The target is a BolA family transcriptional regulator from Halomicrobium.

Target sequence: MDTDEIERLIEAGIDGADATVTISHGTAEDDHYAARVVAPAFEGESLVDRHQRVYDALDGHMTTDIHAIEIETYTPGEAD

Starting antibody Fv, with the heavy chain (HC) and light chain (LC) each numbered sequentially: VH: EVQLQESGTELVKPGASVKISCKASGYNFNYYHMHWVKQRPEQGLEWIGYIYPGSSKIKYNEKFKVKATLTADQSSSTAYMQLNSLTSEDSAVYFCKRGVSKGNADDYWGQGTTLTVSS VL: DIELTQSPSSLSASLGGKVTITCKASQDIYDIVGWYQHKPGKGPRLLIHYSDSLLPGIPSRFRGSGSGRDYSFSISNLEGGDIATYYCLQAFGLFTFGGGTKLEIK

In silico complex, binder last:
Amino acid sequence: MDTDEIERLIEAGIDGADATVTISHGTAEDDHYAARVVAPAFEGESLVDRHQRVYDALDGHMTTDIHAIEIETYTPGEAD
Amino acid sequence: EVQLQESGTELVKPGASVKISCKASGYNFNYYHMHWVKQRPEQGLEWIGYIYPGSSKIKYNEKFKVKATLTADQSSSTAYMQLNSLTSEDSAVYFCKRGVSKGNADDYWGQGTTLTVSS
Amino acid sequence: DIELTQSPSSLSASLGGKVTITCKASQDIYDIVGWYQHKPGKGPRLLIHYSDSLLPGIPSRFRGSGSGRDYSFSISNLEGGDIATYYCLQAFGLFTFGGGTKLEIK
Repeated sequence: MDTDEIERLIEAGIDGADATVTISHGTAEDDHYAARVVAPAFEGESLVDRHQRVYDALDGHMTTDIHAIEIETYTPGEAD
Repeated sequence: EVQLQESGTELVKPGASVKISCKASGYNFNYYHMHWVKQRPEQGLEWIGYIYPGSSKIKYNEKFKVKATLTADQSSSTAYMQLNSLTSEDSAVYFCKRGVSKGNADDYWGQGTTLTVSS
Repeated sequence: DIELTQSPSSLSASLGGKVTITCKASQDIYDIVGWYQHKPGKGPRLLIHYSDSLLPGIPSRFRGSGSGRDYSFSISNLEGGDIATYYCLQAFGLFTFGGGTKLEIK
């Protein structure tokens, strides 16, 4: 899956989200990604709940199109 | 209430540059993507790109990567699009719009900026 | 790049009738499709997002459907106020508008 497409899935599924997705290890055919997600929707949420929002936005693509994704989540204030 | 106020109509010469502004109010400018869209009668609507003002992350339609430069000023809540090396093909109405998501489909557009490139 | 082929490019129909517009994507776009109405002198107006979800205030005679690569938009009980150009937009792989469909009502 293209990194732009993963970014769009996250941004479409979470209000006010900005996602930056890169290939985290190896090549694109390994389907290992890293995502940095900034959203005001994360305010007051635990890291577990924030990560669940990201996984929910990627629903249907995990295990088929995305083998692994490393997730970092921030509110806008946390991201500077 | 959310408002996107664009700069006024521009008449410019071929080869010049122009900078179109979009001033946002009624929401936190830094939290949402700002998109730019080109409208011509014969070619319809074309997506130019977006900027995320919070980090200045930018994505372009490949067609516009050289033509357009997107910037944002957080302190004035204003997005900008500069168009370079103008030709008659750049004559169009240009809209800014705030991005939407599945959970927030609120559709906010600027009023449009008409650019006329004539010799 | 995701291509989006909108058909037809123009339509002519009668008041009270029904029209259907289609968009075909070059790959799956997972229902991340919007439908816009654009009238001269006005900004575009989003009618439907995520393939079939009507925006607040949009009459139910506007409908969207589809999945995968194939998406449809219809207008029933056509009114004079429906004269416009209609566009699909895919927002899965960046953003691409369809070519547009000019609707005339006879």

All structures and binding changes here are computational predictions, and none has been confirmed by measurement.

Would HC Y32L with HC Y50H be a gain or a loss for binding, given that Tyr32 in CDR-H1 rests against target Gly16 and Tyr50 in CDR-H2 only grazes target Glu11?

A predicted loss, so the starting design remains the current lead. The variant has no reliable pose from which to read contacts. Leucine may cover the target's loop less well than a flat ring, but either mutation could be responsible.

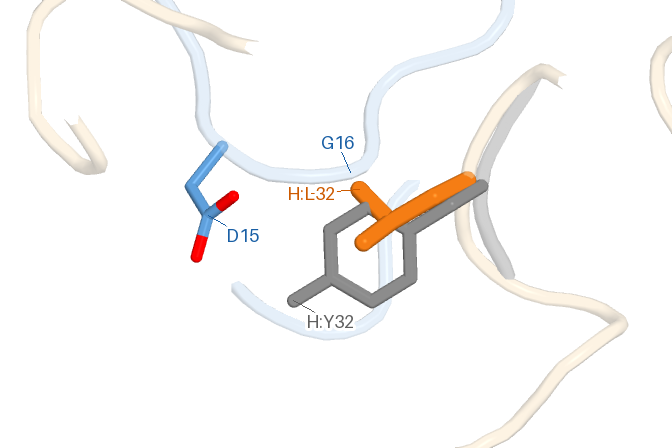
HC Y32L near target Asp15 and Gly16, with the old side chain gray, the new one orange and target residues blue. These views use one predicted model apiece and draw its polar contacts as dashes; only those that persist from model to model count as bonds in the text.

Does HC Y50V alone help or hurt, replacing that same ring at the edge of target Glu11?

It helps in the prediction and becomes the current lead. Val50 makes no lasting target contact, but the pose shifts. HC His33 leaves target Glu11 and Asp18 to lie against Gly16 and hydrogen-bond to the Ala17 backbone. HC Tyr52 gains a hydrogen bond to Glu11, while HC Tyr32 leaves Gly16. The smaller side chain probably works indirectly, letting its neighbors settle differently.

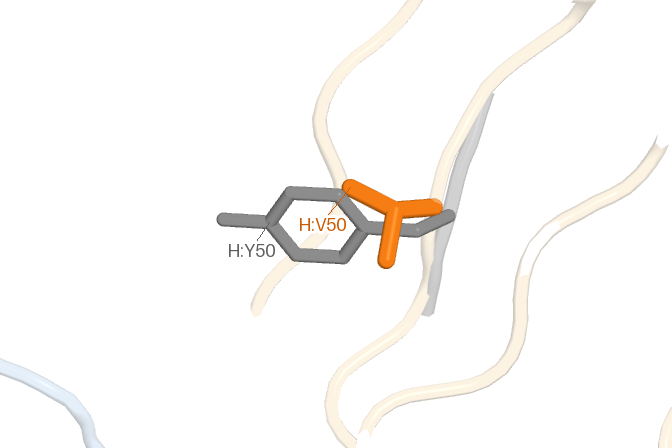
HC Y50V, with no target residue close enough to be drawn.

Should I prioritize LC G93W, at a CDR-L3 glycine that just brushes target Arg8?

No, predicted binding falls. Trp93 does lie against Arg8, usually a good pairing of ring and cation, so the contacts leave the loss unexplained. The loop may depend on glycine's flexibility.

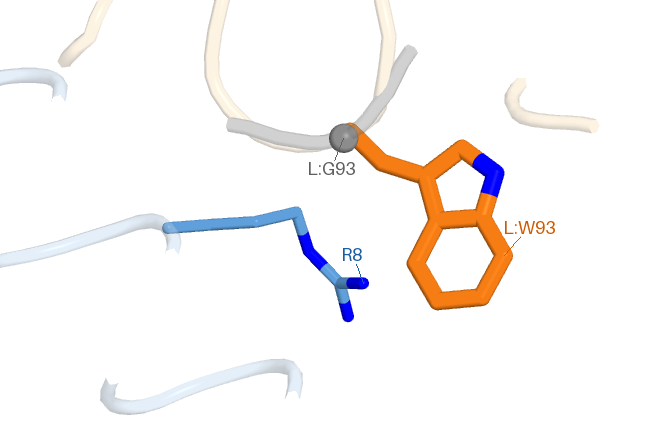
LC G93W beside target Arg8.

Would you keep or drop HC K102Y with HC N104H? In CDR-H3, Lys102 makes a backbone-to-backbone hydrogen bond with target Ala12 and touches Gly13, while Asn104 sits against target Asp15 and hydrogen-bonds to it.

Drop it, as predicted binding suffers badly. The model finds no dependable pose. Two rings may be hard to fit where this loop meets the end of the target's helix, though this trial cannot separate their effects.

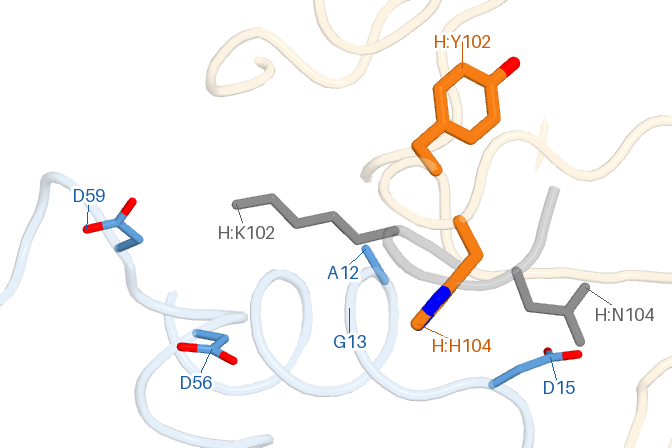
HC K102Y and N104H with target Ala12, Gly13, Asp15, Asp56 and Asp59.

Does HC S101F outperform the current lead, whose Ser101 in CDR-H3 nestles against target Ile14 and Asp15 and hydrogen-bonds to Asp15?

No, it is predicted to underperform by a wide margin, and its placement is uncertain. Phenylalanine has no hydroxyl to offer the aspartate and is probably too large for the space serine occupies.

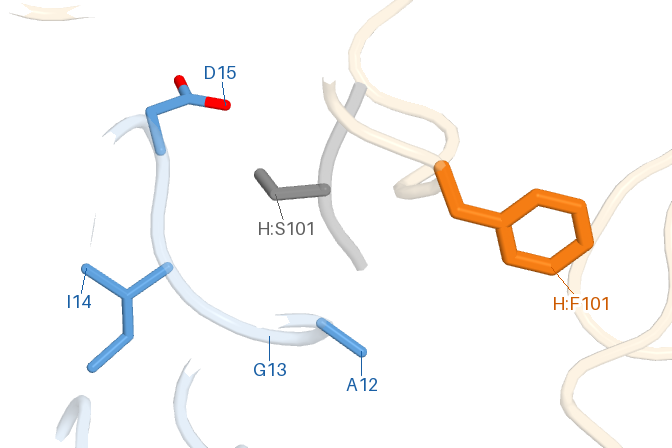
HC S101F with target Ala12, Gly13, Ile14 and Asp15.

Does HC N104H on its own strengthen binding, replacing the asparagine that hydrogen-bonds to target Asp15?

No, modelled binding gets much weaker, again without a trustworthy pose. Histidine can donate a hydrogen bond, but its ring presumably cannot match the amide's size and geometry here. This mutation could account for the earlier loss alongside K102Y, leaving that one's effect unknown.

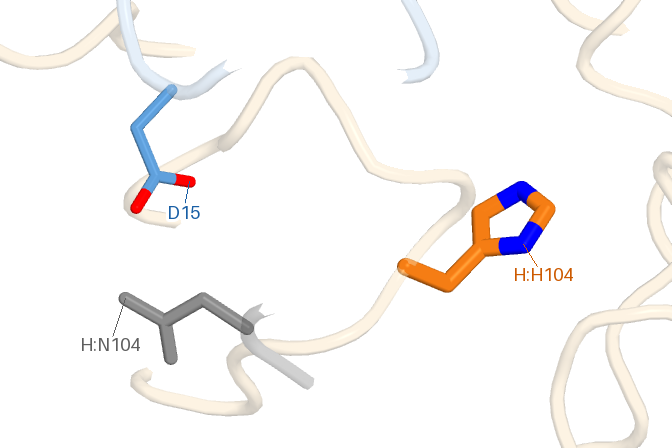
HC N104H beside target Asp15.

Would HC Y52F with LC F92I be a gain or a loss? Tyr52 in CDR-H2 hydrogen-bonds to target Glu11 and lies against it and Asp18, and Phe92 in CDR-L3 covers Glu5, Arg8 and Leu9 on the target's helix.

A computed loss. Phe52 touches the same residues but cannot make the hydrogen bond, and Ile92 no longer reaches Glu5. HC Lys57 gains contact with Asp18. Either the missing hydroxyl or the reduced coverage of the helix could explain the decline.

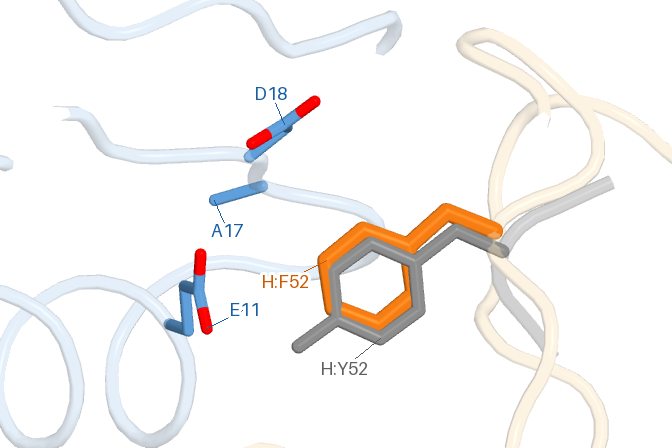
HC Y52F with target Glu11, Ala17 and Asp18.

Does HC Y52L with HC G54W help or hurt, given Tyr52's contacts with target Glu11 and Asp18, and that Gly54, also in CDR-H2, has no regular target contact?

The pair is predicted to help and becomes the current lead. Leu52 rests on target Gly16. Trp54 hydrogen-bonds to the Gly16 backbone and spreads over Asp18, Val38, Pro40 and Pro76. Hydrogen bonds from position 52 to Glu11, HC His33 to Ala17 and HC Ser55 to Asp18 disappear. An indole suits this largely nonpolar patch edged by backbone and plausibly outweighs those losses, although neither mutation is tested alone.

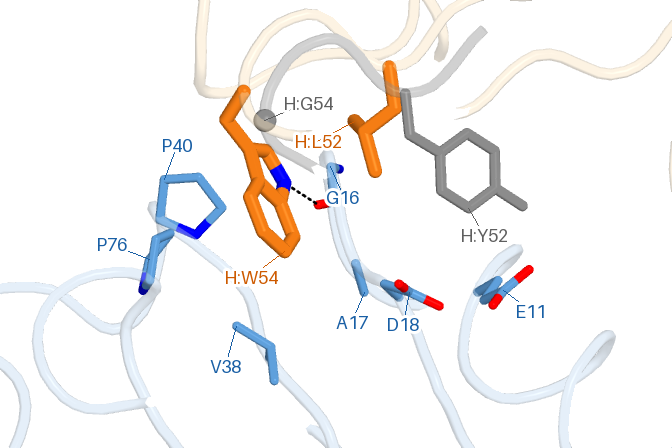
HC Y52L and G54W with target Glu11, Gly16, Ala17, Asp18, Val38, Pro40 and Pro76.

Should I prioritize HC S101A with LC Y30L? Ser101 now lies along target Gly13, Ile14 and Asp15, hydrogen-bonding to the last, while Tyr30 in CDR-L1 touches target Met1, Leu9 and His61 and hydrogen-bonds to Glu5.

No, predicted binding falls steeply. Ala101 keeps its neighbors but bonds to Asp15 only through its backbone. Leu30 loses Met1 and Glu5. LC Ile32 also comes away from Ala12, and LC Phe92 from Arg8. Both mutations remove a bonding hydroxyl, and either may matter.

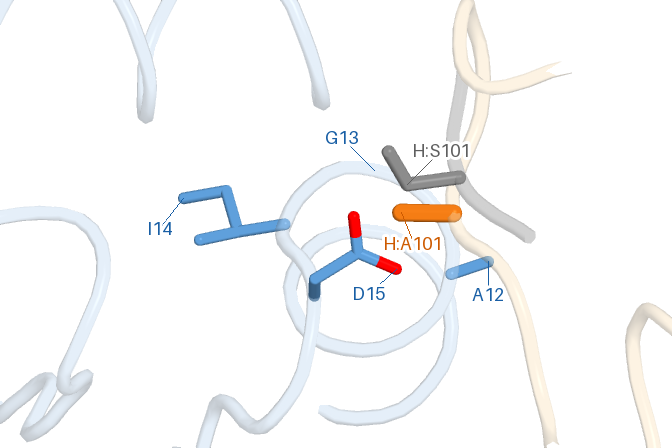
HC S101A with target Ala12, Gly13, Ile14 and Asp15.

Would you keep or drop HC Y31L with HC S101R? Tyr31 in CDR-H1 leans on target Pro40 and Ala41 and shares a backbone hydrogen bond with Gly16, and Ser101 is the serine bonded to target Asp15.

Drop it, since binding is expected to suffer greatly. No convincing pose emerges. Arginine complements aspartate in charge but is probably too long for this spot, and losing the ring against Pro40 may also cost something.

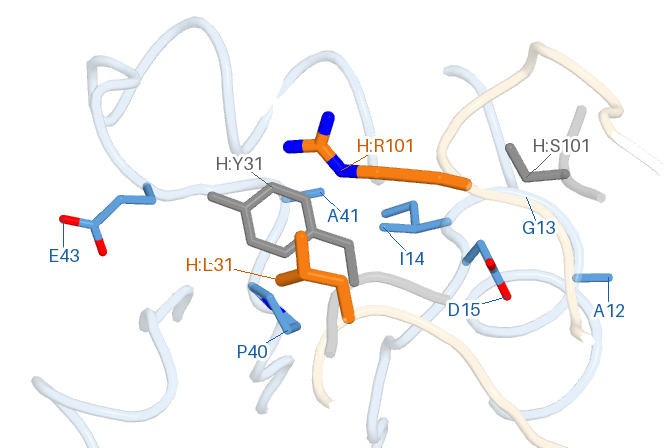
HC Y31L and S101R with target Ala12 to Asp15, Pro40, Ala41 and Glu43.

Does HC G99P with LC Y30F outperform the current lead, where Gly99 in CDR-H3 skims target Asp15 and Tyr30 bonds to target Glu5 while touching Met1, Leu9 and His61?

No, it underperforms heavily in the model. Phe30 keeps the packing but loses the hydrogen bond. Pro99 has no settled target contact, and HC Lys102 loses its backbone bond to Ala12. Proline may distort CDR-H3, though the missing hydroxyl could share the blame.

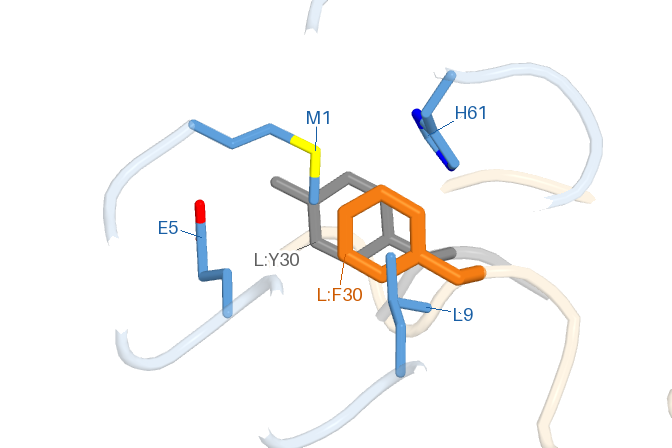
LC Y30F with target Met1, Glu5, Leu9 and His61.

Does HC G99Y with LC G93R strengthen binding, replacing glycines that lie just within reach of target Asp15 and Arg8, respectively?

No, predicted binding is far weaker. Tyr99 gains a hydrogen bond to the target's Ala12 backbone, but Arg93 presses a positive charge against Arg8, and HC Lys59 loses its salt bridge to Glu11. Repulsion is a plausible cause. So is the loss of glycine itself, since every variant replacing either one has fared worse.

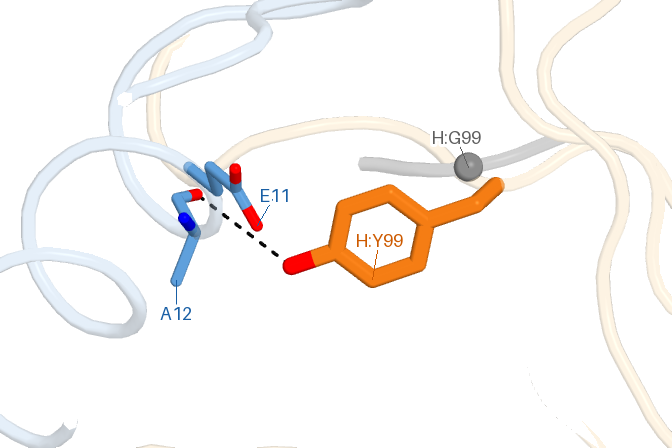
HC G99Y with target Glu11 and Ala12.

Would HC L52N with LC Y30N be a gain or a loss, with Leu52 resting on target Gly16 and Tyr30 spanning target Met1, Glu5, Leu9 and His61?

A large predicted loss. Asn52 only grazes Gly16 and Ala17, and Asn30 keeps just His61, now with a hydrogen bond. HC Lys102 switches its backbone bond from Ala12 to Gly13, and LC Phe92 leaves Arg8. Small polar side chains probably cover too little surface at one or both sites.

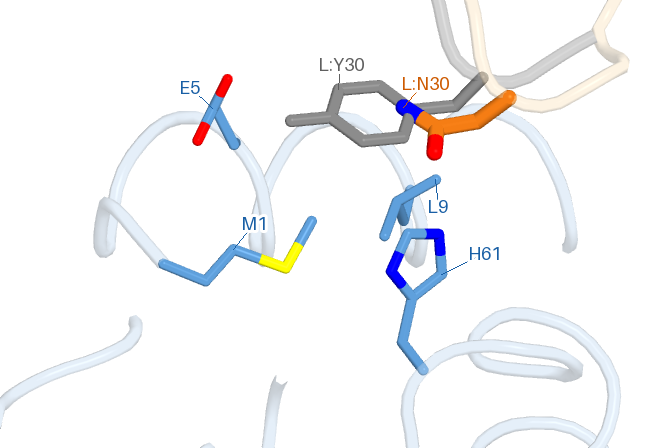
LC Y30N with target Met1, Glu5, Leu9 and His61.

Does HC Y32W with HC S101I help or hurt, now that Tyr32 lies against target Asp15, the residue to which Ser101 hydrogen-bonds?

It hurts badly in the prediction. Trp32 still touches Asp15, whereas Ile101 holds no consistent target contact. A branched, nonpolar side chain in place of serine is the likelier cause, in line with S101F, though the tryptophan cannot be cleared.

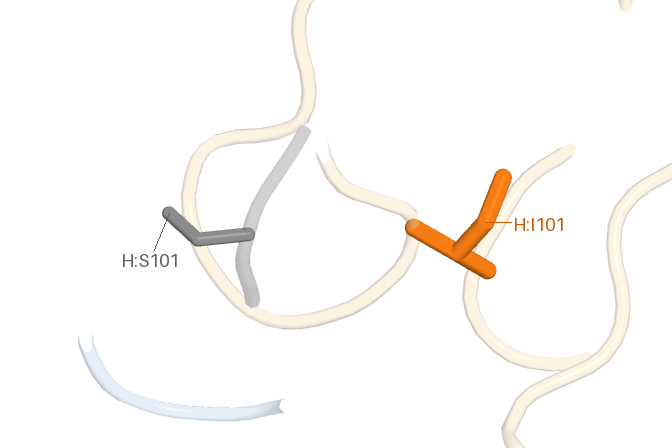
HC S101I, with no target residue close enough to be drawn.

Should I prioritize LC L55Q with LC F92L, where Leu55 in CDR-L2 has no stable target contact and Phe92 covers target Glu5, Arg8 and Leu9?

There is no particular reason to, as predicted binding is about unchanged, and the current lead stays. Gln55 also stays off the target, and Leu92 keeps Arg8 and Leu9 but not Glu5. HC Lys57 gains contact with Asp18, while HC Lys102 leaves Gly13. Position 92 seems able to do without a ring or the Glu5 contact.

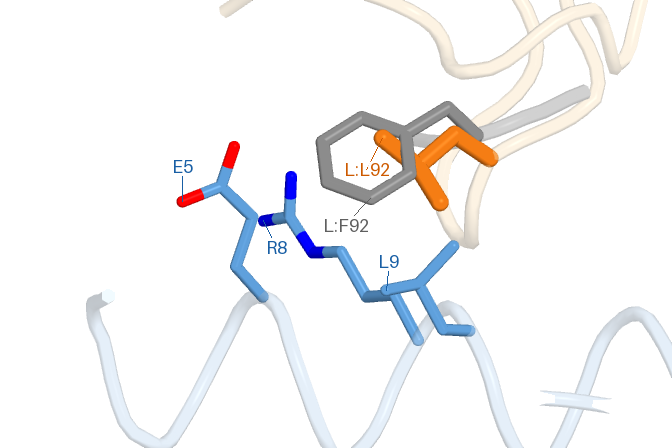
LC F92L with target Glu5, Arg8 and Leu9.

Would you keep or drop HC S101N, replacing the serine that lines target Gly13 and Ile14 and bonds to Asp15?

Drop it, because computed binding suffers, though less than with phenylalanine here. Asn101 touches only Asp15, bonding to its backbone. HC His33 gains packing and hydrogen bonds with Asp15, but HC Asn104 loses its bond to that residue and HC Lys102 its backbone bond to Ala12. Even a modestly larger polar group appears to disturb the loop's fit.

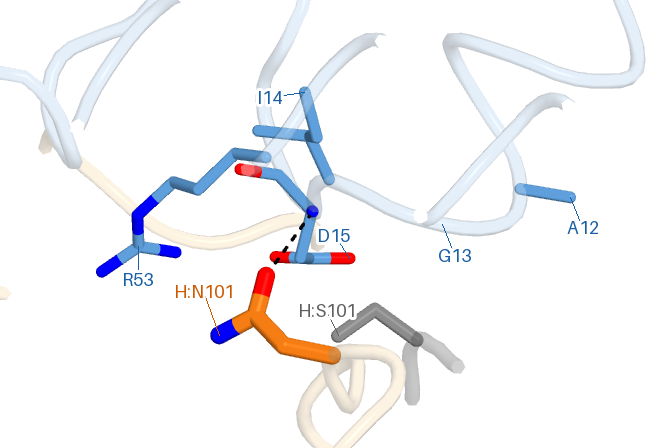
HC S101N with target Ala12 to Asp15 and Arg53.

Does HC H33R with HC G103Y outperform the current lead, in which His33 in CDR-H1 rests on target Gly16 and Gly103 in CDR-H3 hardly reaches target Gly13?

Yes, it is predicted to outperform, and it becomes the current lead. Arg33 keeps the Gly16 contact, forms a salt bridge with Glu11 and hydrogen-bonds to the backbone of Glu11 and Ala17. Tyr103 reaches Asp56 on another target helix, lying against it and bonding to its backbone. HC Lys57 gains contact with Asp18. Arginine suits this acidic surface and tyrosine widens the footprint, so both may contribute.

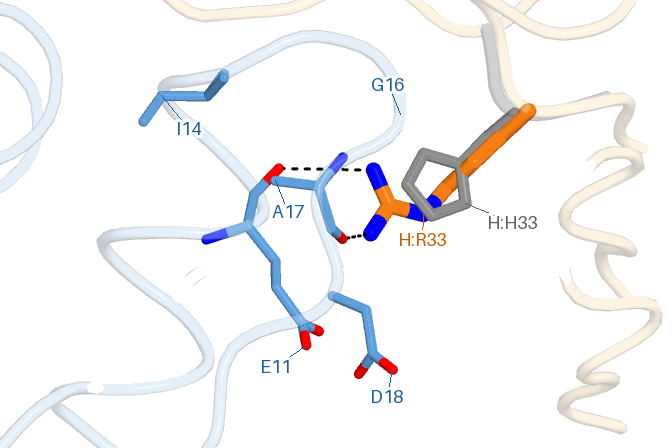
HC H33R with target Glu11, Ile14, Gly16, Ala17 and Asp18.

Does LC A91E strengthen binding, at a CDR-L3 alanine that makes only glancing contact with target Ala12?

No, predicted binding stays about the same, and the mutation is not carried forward. Glu91 has no closer contact with Ala12. HC Arg33 trades its Glu11 salt bridge for simple packing, and LC Tyr50 loses its hydrogen bond to the Ala12 backbone. The contacts do not explain why these losses cost so little.

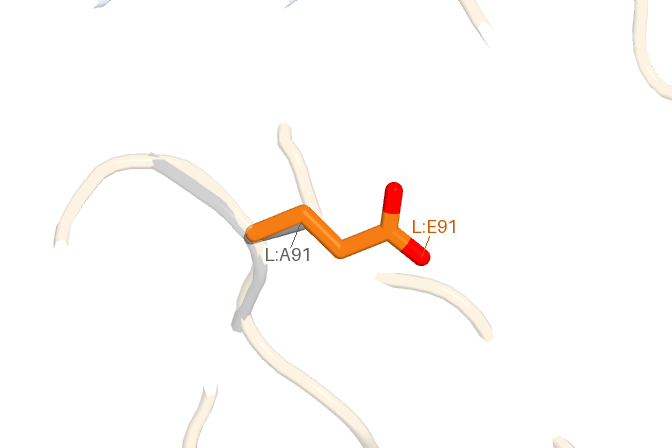
LC A91E, with no target residue close enough to be drawn.

The best design overall carries HC H33R, Y50V, Y52L, G54W and G103Y, with the LC unchanged. It is predicted to bind far better than the start, with a confidently modelled interface.

Final sequence: VH: EVQLQESGTELVKPGASVKISCKASGYNFNYYRMHWVKQRPEQGLEWIGVILPWSSKIKYNEKFKVKATLTADQSSSTAYMQLNSLTSEDSAVYFCKRGVSKYNADDYWGQGTTLTVSS VL: DIELTQSPSSLSASLGGKVTITCKASQDIYDIVGWYQHKPGKGPRLLIHYSDSLLPGIPSRFRGSGSGRDYSFSISNLEGGDIATYYCLQAFGLFTFGGGTKLEIK

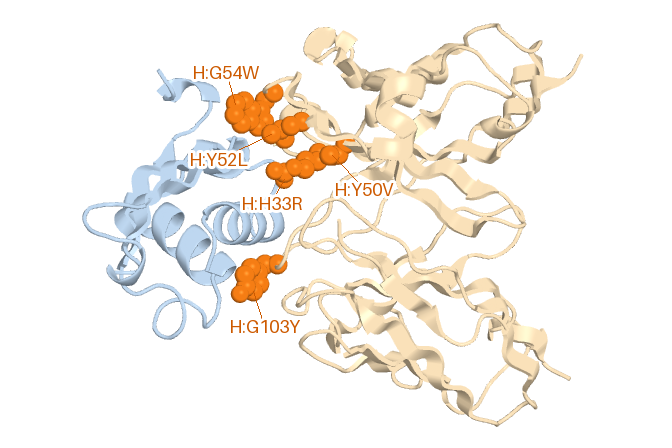
The final complex, with the target pale blue, the binder pale orange and side chains that differ from the start as orange spheres.

What does this target want from a binder?

The predictions favor small, precisely placed hydrogen-bonding groups around target Asp15: serine at HC 101 and asparagine at HC 104, with the backbone of HC Lys102 bonded to Ala12. They favor positive side chains facing the target's acids, with HC Arg33 and Lys59 at Glu11 and HC Lys57 at Asp18. Aromatics appear useful where they reach further surface, as HC Trp54 does over Val38, Pro40 and Pro76 and HC Tyr103 does at Asp56, although each arrived with a partner mutation. HC 50 does better with valine than tyrosine, and leucine at HC 52 works alongside Trp54.

The predictions also favor keeping the tyrosines at HC 31, HC 32 and LC 30, though these were only changed in pairs, and a hydrophobic side chain at LC 92 against target Arg8 and Leu9. They weigh against enlarging HC Ser101, placing histidine at HC 104, replacing the glycines at HC 99 and LC 93, and putting a positive charge beside target Arg8.